# Reading a Binding Site: VH and VL Against a DUF7660 Domain

The chemical problem here is a mixed surface. The target is a DUF7660 domain-containing protein from Eubacteriales, and the sequence shown may be one domain of it. Its site offers greasy and aromatic side chains, among them V5, W50, V56, F57, Y76, M77 and I80. Around them sit acids, D52, D53, D58, D59 and E82, with K73 as a lone positive charge. A binder must cover the greasy part without leaving the acids unanswered or crowding them with more negative charge.

The binder is an antibody Fv, made of VH and VL. Residues are numbered sequentially along each chain shown. Everything said here about structure and binding is inferred by computation; none of it has been observed in an experiment.

Target sequence: MENPVEQINNIANMDDFLNFVVRLAMDSKEHPEEWANTTITDYLGQMASWVDDCSVFDDTVDWEKVDYKTFAKILYMGKIYE

Starting design: VH: QVQLQESGPGLVKPSETLSLTCTVSGGSSSISSHMYGWIRQPPGKGLEWIGSINGEGFTGYNPSLKSRVTISVDTSKNQFSLKMNSMTAADTAVYYCARLDHSGDWGSRQRGRLYFGYWGQGTLVTVSS VL: QSALTQPPSVSGAPGQRVAISCTGSSANIGGGNAVHWYQQLPRTAPKLLIYGNSQRASGVPDRFSGSQSGTSASLVITGLQPEDEADYFCQSIDRSLRAIVFGTGTKVTVL

Predicted structure:
């Protein structure tokens, strides 16, 4: 999946968010070897772990108000966080 | 096994921008699978975290420094970089790059699991008028 | 003030036990955030010693041990040896400062 951070940063509305989520879902089907977390349990667990481990430093995100960019970032980190 | 090496100028004039690069080598995986950070240590003093980046380019910065710090990654070169604007004598320090690691088991429920598993040798940066 | 405070120095004779405290708050250690420890030999980079409160890094002798209780952590060196003379730093996450924080550092002197 090319330039996921750039795409996430450019999310401005619901349509941009939905496009990202669909691309992430297709990426799991087409490039499963690039996924660190390949079960639903591991994916969801590592999403939670990343939020707990890293949210303290991520000043690009208002953790009191989850927006489309934040949601997309969390979903992406479920793919790669180990 | 993994090795980190800092490179860049050892001398910076006041008000100018520091630019450092860390090259990551060894190990079994690309730079994109890990998080990396910059830490500094003024001579005879303690350690200060500057900021961190993952291979996808997501950054986190020390709030005390963030207004003048930029960290970037070039995965094709296995490198990440630090730029720090408006340098002063107070910024004279040894600058380290390091790889962050954590417990991989999310089921442990341990919090605050990030630590610096591997360090570069450090490079002294002197800010001199 | 530093988020994690350590004694500036501790000392012991070879074979003795020394303990290094790392005193934090509810914003860091007391919030359940793990404590990690680094050894810095003179003129060298820090090296990971203990992670996750009590886990020894690869190659670290079992005379080094870590523990955590309440808002504080402790590094204990038993059977102190001359090569243990170094600076020691604790590290955690501070959720109020929104930063990775290091302790003030402790110089261990072997008498």
């Amino acid at each position: 999946m090319e330039n996921p951070v750039e795409q996430i940063n450019n999310i401005a509305n619901m349509d941009d968010f939905l496009n990202f989520v669909v691309r992430l879902a297709m990426d799991s089907k087409e490039h499963p070897e690039e996924w660190a977390n390949t079960t639903i349990t591991d994916y969801l667990g590592q999403m939670a772990s990343w939020v707990d481990d890293c949210s303290v430093f991520d000043d690009t995100v208002d953790w009191e108000k989850v927006d489309y960019k934040t949601f997309a970032k969390i979903l992406y980190m479920g793919k790669i966080y180990e | 096994q993994v090795q980190l090496q800092e490179s860049g100028p050892g001398l910076v004039k006041p008000s100018e921008t520091l630019s450092l690069t860390c090259t990551v080598s060894g190990g079994s995986s690309s730079i994109s699978s890990h998080m990396y950070g910059w830490i500094r240590q003024p001579p005879g003093k303690g350690l200060e975290w500057i900021g961190s980046i993952n291979g996808e380019g997501f950054t986190g910065y020390n709030p005390s420094l963030k207004s003048r710090v930029t960290i970037s990654v070039d995965t094709s070169k296995n490198q990440f970089s630090l730029k720090m604007n408006s340098m002063t004598a107070a910024d004279t320090a040894v600058y380290y790059c390091a790889r962050l690691d954590h417990s991989g088991d999310w089921g442990s429920r341990q919090r605050g699991r990030l630590y610096f598993g591997y360090w570069g040798q450090g490079t002294l940066v002197t800010v001199s008028s | 003030q530093s988020a994690l405070t350590q004694p500036p120095s501790v000392s012991g004779a070879p074979g003795q036990r020394v303990a290094i405290s790392c005193t934090g708050s509810s914003a860091n250690i007391g919030g359940g955030n793990a404590v990690h420890w680094y050894q810095q030999l003179p003129r060298t980079a820090p090296k990971l010693l203990i992670y996750g409160n009590s886990q020894r890094a690869s190659g670290v002798p079992d005379r080094f041990s870590g523990s955590q209780s309440g808002t504080s952590a402790s590094l204990v060196i038993t059977g102190l040896q001359p090569e243990d003379e170094a600076d020691y730093f604790c590290q955690s996450i501070d959720r109020s400062l929104r930063a990775i924080v290091f302790g003030t550092g402790t110089k261990v002197t072997v008498l």

In the starting design, VH F58 packs against the target's K73, while VH R111 and VL R95 both form salt bridges with the target's D52. VH K66 pairs with the target's D59. Each trial below is compared with the best design so far.

## Trial 1: VH R111->D

The substitution R111->D, in CDR-H3, is predicted to leave affinity intact, so the starting design stays in place. R111 begins in a salt bridge with the target's D52, and D111 makes no steady contact. Meanwhile, VH R113 forms its own salt bridge with D52. A likely reason for the even result is that one positive charge stands in for the other.

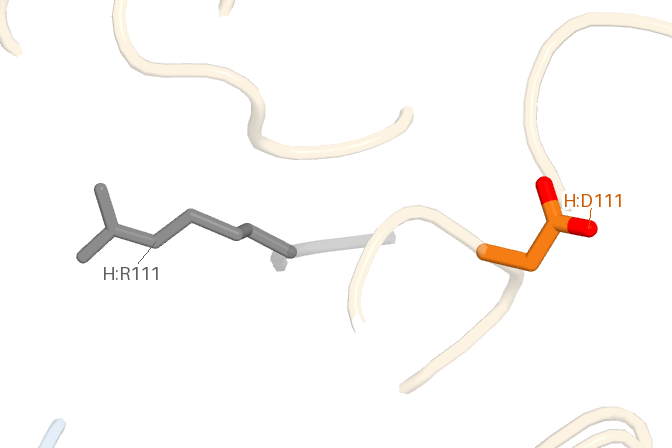
VH R111->D in close-up, with the old side chain in gray and the new one in orange; no target residue (blue) lies close enough to be drawn. In every panel, a dashed line is a polar contact in that particular model; only those that persist from model to model count as bonds in the text.

## Trial 2: VH F58->G with VH G112->H

This trial pairs F58->G in CDR-H2 with G112->H in CDR-H3, and their joint effect on binding is predicted to be favorable. The pair is carried forward. G58 gives up the packing on the target's K73 and only brushes D58. H112 gains packing on V56 and a hydrogen bond from its backbone to D52. Elsewhere, VH S33 now bonds to the backbone of I80 and VL R98 pairs with D59, while VL R95 loses its salt bridge with D52. The new H112 contacts may help, but the trial cannot separate the two substitutions.

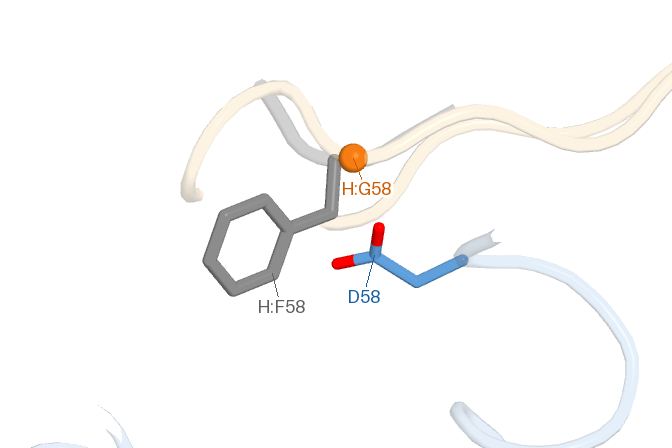
VH F58->G in close-up, near the target's D58.

## Trial 3: VH S29->R

With S29->R in CDR-H1, the complex with the target is predicted to be no different in strength, and S29 is kept. S29 hydrogen-bonds to the target's E82. R29 replaces that with a salt bridge to E82, packs on A36 and bonds to the backbone of E34. The opposite charges suit each other, yet VH S33 loses its hydrogen bond to the backbone of I80, which may offset the gain.

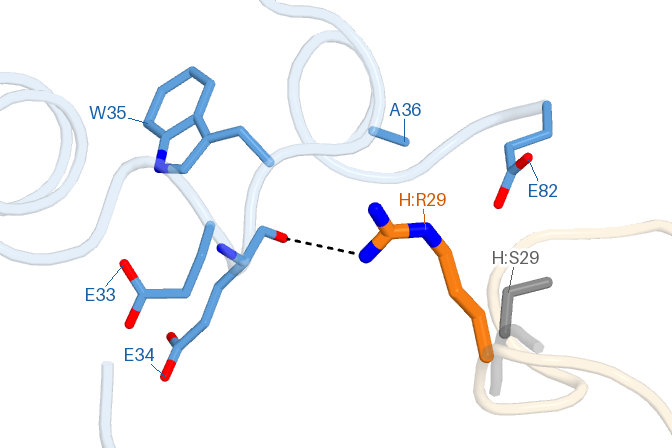
VH S29->R in close-up, with the target's E33, E34, W35, A36 and E82.

## Trial 4: VH H34->Y

H34->Y, also in CDR-H1, seems to diminish affinity in the predictions, so H34 stays. H34 packs on the target's E82. Y34 keeps that packing and adds a hydrogen bond to E82, and VL R98 gains packing on V56. On paper this is a richer set of contacts, so the contacts do not explain the predicted loss.

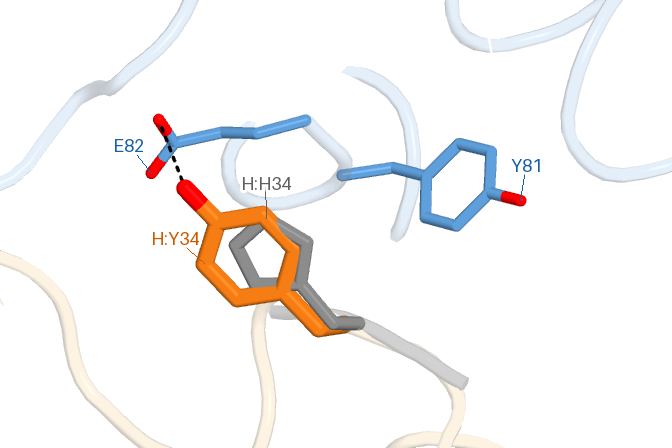
VH H34->Y in close-up, beside the target's Y81 and E82.

## Trial 5: VH H102->R with VH H112->G

Two CDR-H3 substitutions, H102->R and H112->G, together have a predicted effect on binding that is unfavorable. Neither is kept. H102 bonds to the target's Q46 and to the backbone of E82, and packs on S49, Y81 and E82. R102 holds Q46, S49 and Y81 but loses E82. G112 retains the backbone hydrogen bond to D52 but, having no side chain, no longer packs on V56. Either loss could matter, and the trial does not say which.

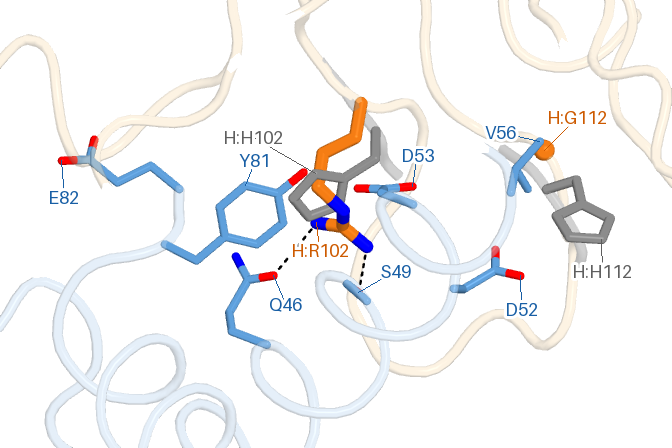
VH H102->R and H112->G in close-up, with the target's Q46, S49, D52, D53, V56, Y81 and E82.

## Trial 6: VL R98->S

With R98->S in CDR-L3, the complex is predicted to be neither tighter nor weaker, and R98 remains. R98 forms a salt bridge with the target's D59; the short, uncharged S98 only grazes V56 and F57. The inference is that this particular salt bridge adds little to the predicted affinity of this design.

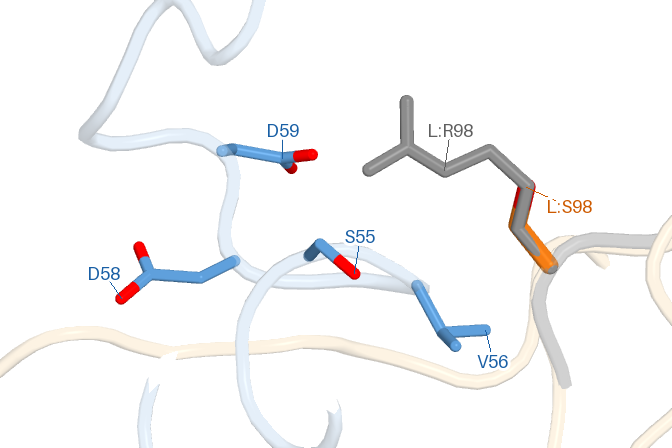
VL R98->S in close-up, with the target's S55, V56, D58 and D59.

## Trial 7: VH S52->A with VH H102->Y

S52->A in CDR-H2 and H102->Y in CDR-H3, taken together, seem to diminish affinity in the predictions. The best design so far is unchanged. S52 packs on the target's F57, whereas A52 makes no steady contact. Y102 keeps only the packing on S49, giving up Q46, Y81 and E82. VH R113 also loses its hydrogen bond to S49. The larger loss of contacts is at position 102, which makes it the likelier source of the decline, though the pair leaves this unproven.

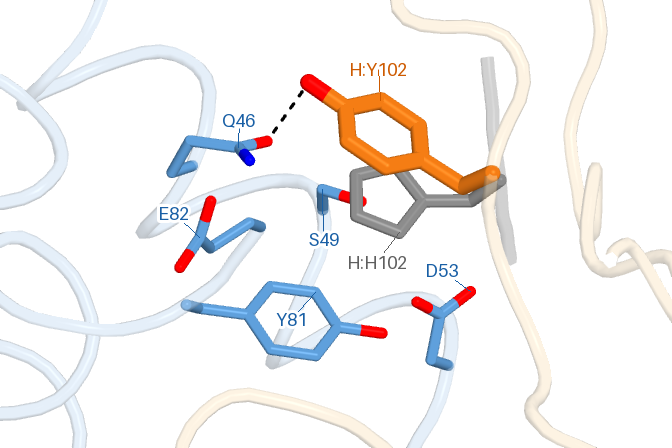
VH H102->Y in close-up, with the target's Q46, S49, D53, Y81 and E82.

## Trial 8: VH S29->D with VH E56->K

S29->D in CDR-H1 and E56->K in CDR-H2 have a joint predicted effect that is strongly unfavorable, and both are dropped. S29 hydrogen-bonds to the target's E82, but D29 places a negative charge close to that acid. E56 lies only loosely against the target; K56 packs on V5, Y76 and M77. Repulsion between D29 and E82 is a plausible reason for the large drop, although K56 cannot be cleared of blame.

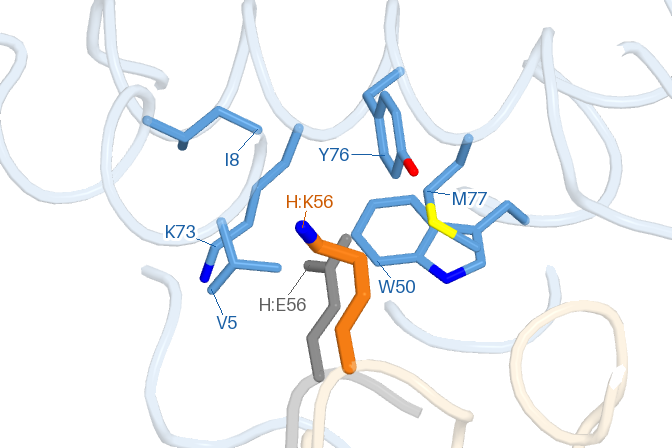
VH E56->K in close-up, with the target's V5, I8, W50, K73, Y76 and M77.

## Trial 9: VH G57->L

With G57->L in CDR-H2, the complex with the target is predicted to be tighter, and L57 is carried forward. G57 makes no steady contact, while L57 packs on the target's V5, K73 and Y76. VH N54 also gains a hydrogen bond to W50, and VL I93 packs on F57. On the other side, VL R98 loses its salt bridge with D59 and VH M35 its packing on F57. A greasy side chain covering a largely greasy patch is the simplest explanation.

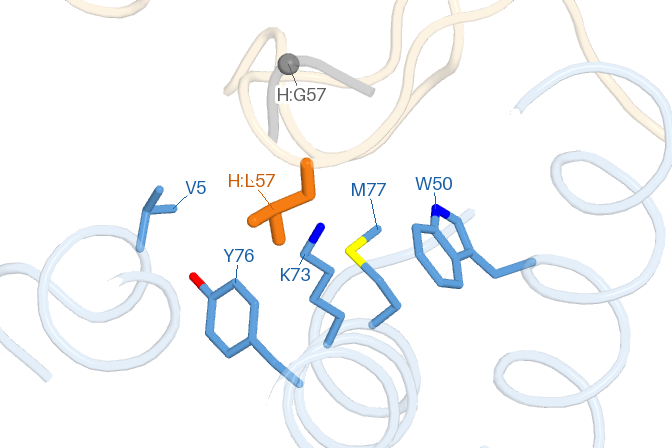
VH G57->L in close-up, with the target's V5, W50, K73, Y76 and M77.

## Trial 10: VH L57->E

L57->E, at the same CDR-H2 position, seems to diminish affinity in the predictions, so L57 stays. E57 still packs on the target's V5 but loses K73 and Y76. No salt bridge with K73 forms to compensate. VH M35 picks up C54 and F57, apparently without making up the difference. A charged side chain probably suits this patch less well than leucine does.

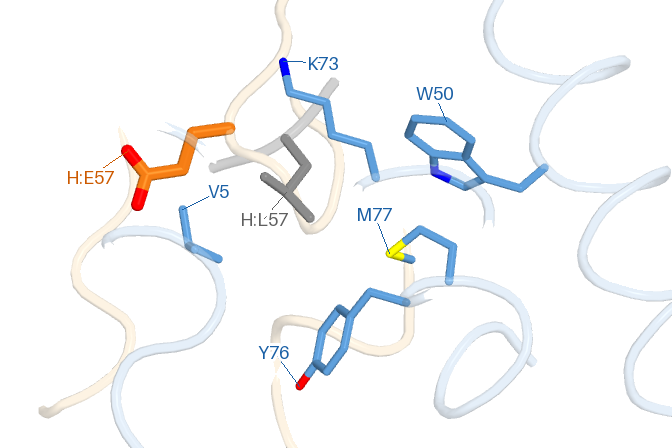
VH L57->E in close-up, with the target's V5, W50, K73, Y76 and M77.

## Trial 11: VH T59->A with VH R111->G

For T59->A in CDR-H2 and R111->G in CDR-H3, the combined effect on binding is predicted to be unfavorable, and neither is kept. T59 and A59 touch the target's F57 and D58 equally lightly. R111, by contrast, packs on D52 and forms a salt bridge with it, and G111 does neither. VH H102 also loses Q46 and S49. The missing charge opposite D52 is the more likely cause, but the trial does not isolate it.

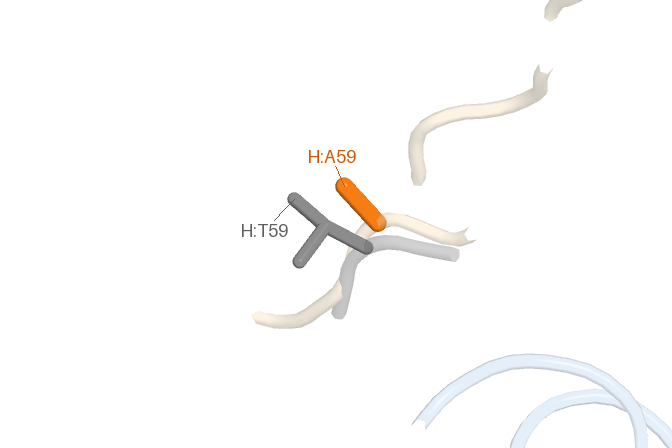
VH T59->A in close-up; no target residue lies close enough to be drawn.

## Trial 12: VH N54->T with VH G58->F

With N54->T and G58->F, both in CDR-H2, the complex is predicted to be tighter, and the pair is carried forward. N54 hydrogen-bonds to the target's W50 and packs on Y81; T54 trades that bond for packing on W50, M77 and Y81. G58 only brushes D58, whereas F58 packs on W50, C54, F57 and D58. VH L57 also reaches M77. Added greasy and aromatic coverage probably helps, with credit shared between the two.

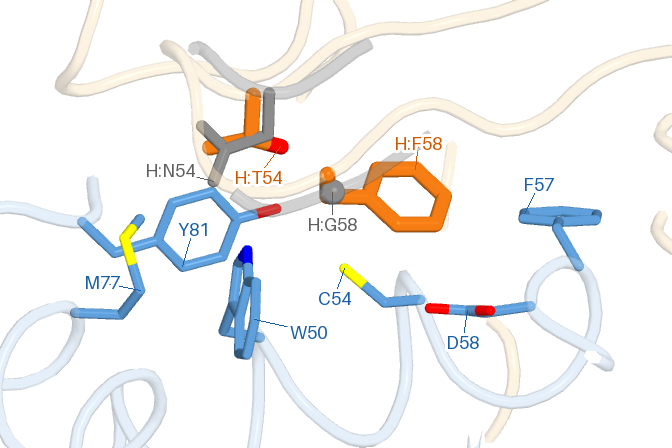
VH N54->T and G58->F in close-up, with the target's W50, C54, F57, D58, M77 and Y81.

## Trial 13: VH R111->H with VH H112->R

The neighboring CDR-H3 substitutions R111->H and H112->R together seem to diminish affinity in the predictions. Both are set aside. H111 still packs on the target's D52 but has no salt bridge with it. R112 makes no steady contact, so H112's packing on V56 and backbone hydrogen bond to D52 both disappear. VH H102 loses Q46 and S49 as well. Weaker engagement of D52 fits the result, though neither substitution can be blamed alone.

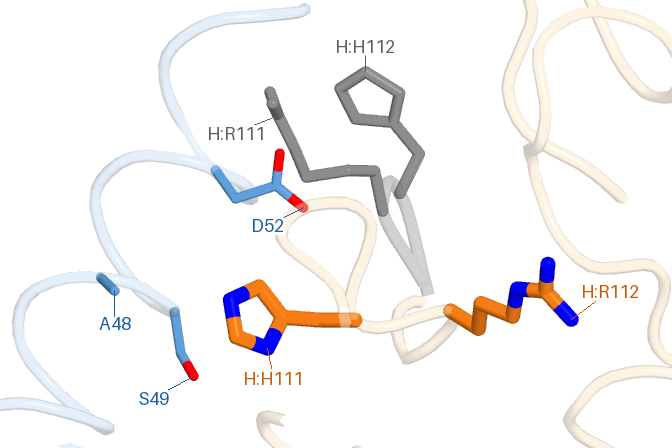
VH R111->H and H112->R in close-up, with the target's A48, S49 and D52.

## Trial 14: VH R111->L with VL I100->Y

R111->L in CDR-H3 and I100->Y in CDR-L3 have a joint predicted effect that is strongly unfavorable, and the best design so far stands. L111 packs on the target's D52 but, being uncharged, cannot form the salt bridge. Y100 packs on F57 just as I100 does. VH H102, H112 and L114 lose their packing on S49, V56 and F57 respectively. The lost charge pairing is a reasonable suspect, but the contacts do not settle how much each substitution contributes.

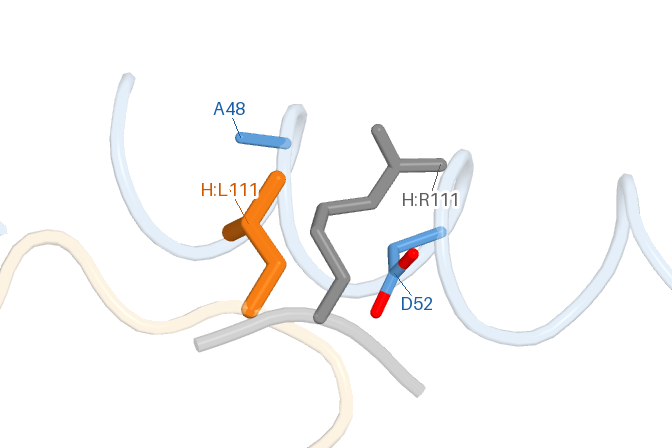
VH R111->L in close-up, with the target's A48 and D52.

## Trial 15: VH F58->Y

With F58->Y in CDR-H2, the complex is predicted to be no different in strength, and F58 is kept. Y58 still packs on the target's W50, C54 and D58 but loses F57. VH H102 gains a hydrogen bond to D53, and the backbone of VH L57 gains one to K73. Both side chains are aromatic and similar in size, which probably explains the tie.

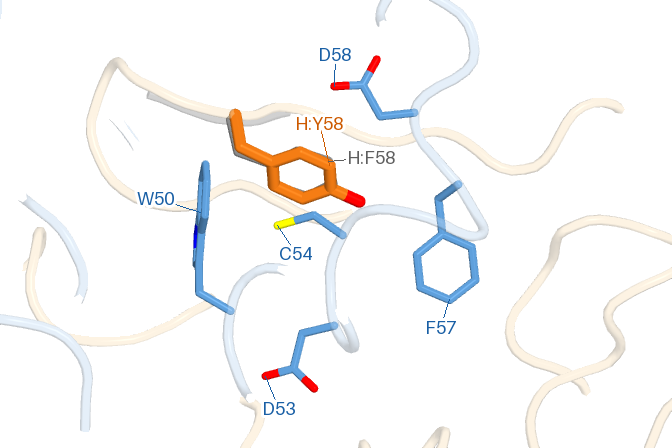
VH F58->Y in close-up, with the target's W50, D53, C54, F57 and D58.

## The final design

The overall best is the design reached in trial 12, predicted to bind far better than the starting design. It differs from the start at three VH positions: T54, L57 and H112. F58, removed in trial 2, is back.

Final design: VH: QVQLQESGPGLVKPSETLSLTCTVSGGSSSISSHMYGWIRQPPGKGLEWIGSITGELFTGYNPSLKSRVTISVDTSKNQFSLKMNSMTAADTAVYYCARLDHSGDWGSRQRHRLYFGYWGQGTLVTVSS VL: QSALTQPPSVSGAPGQRVAISCTGSSANIGGGNAVHWYQQLPRTAPKLLIYGNSQRASGVPDRFSGSQSGTSASLVITGLQPEDEADYFCQSIDRSLRAIVFGTGTKVTVL

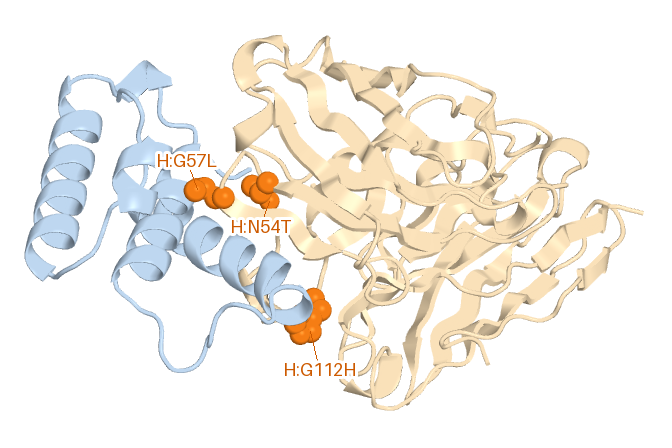
The whole final complex, with the target in pale blue, the binder in pale orange, and side chains that differ from the start as orange spheres.

## What this target wants from a binder

The predictions favor greasy coverage from CDR-H2 above all. The clearest case is VH 57, tested alone both ways: leucine over glycine, and leucine over glutamate, against the target's V5, K73 and Y76. At VH 58, an aromatic side chain suits W50 and C54, and phenylalanine and tyrosine look equivalent. Glycine there was part of one favorable pair, so the preference may depend on its surroundings. T54 looks useful beside F58 but is untested alone.

In CDR-H3, the predictions favor arginine at VH 111, facing D52. Glycine, histidine and leucine there all appear in unfavorable pairs, yet aspartate made no difference in the starting design, where R113 took over the contact. Histidine seems to suit VH 112 and VH 102, since every replacement tried from it belongs to an unfavorable pair; none was tested alone. H34 in CDR-H1 is preferred to tyrosine, for reasons the contacts leave open.

What to avoid is a charged side chain at VH 57 and, probably, extra negative charge near E82. Nor does every new salt bridge pay: adding one at VH 29, or removing one at VL 98, left predicted affinity about the same.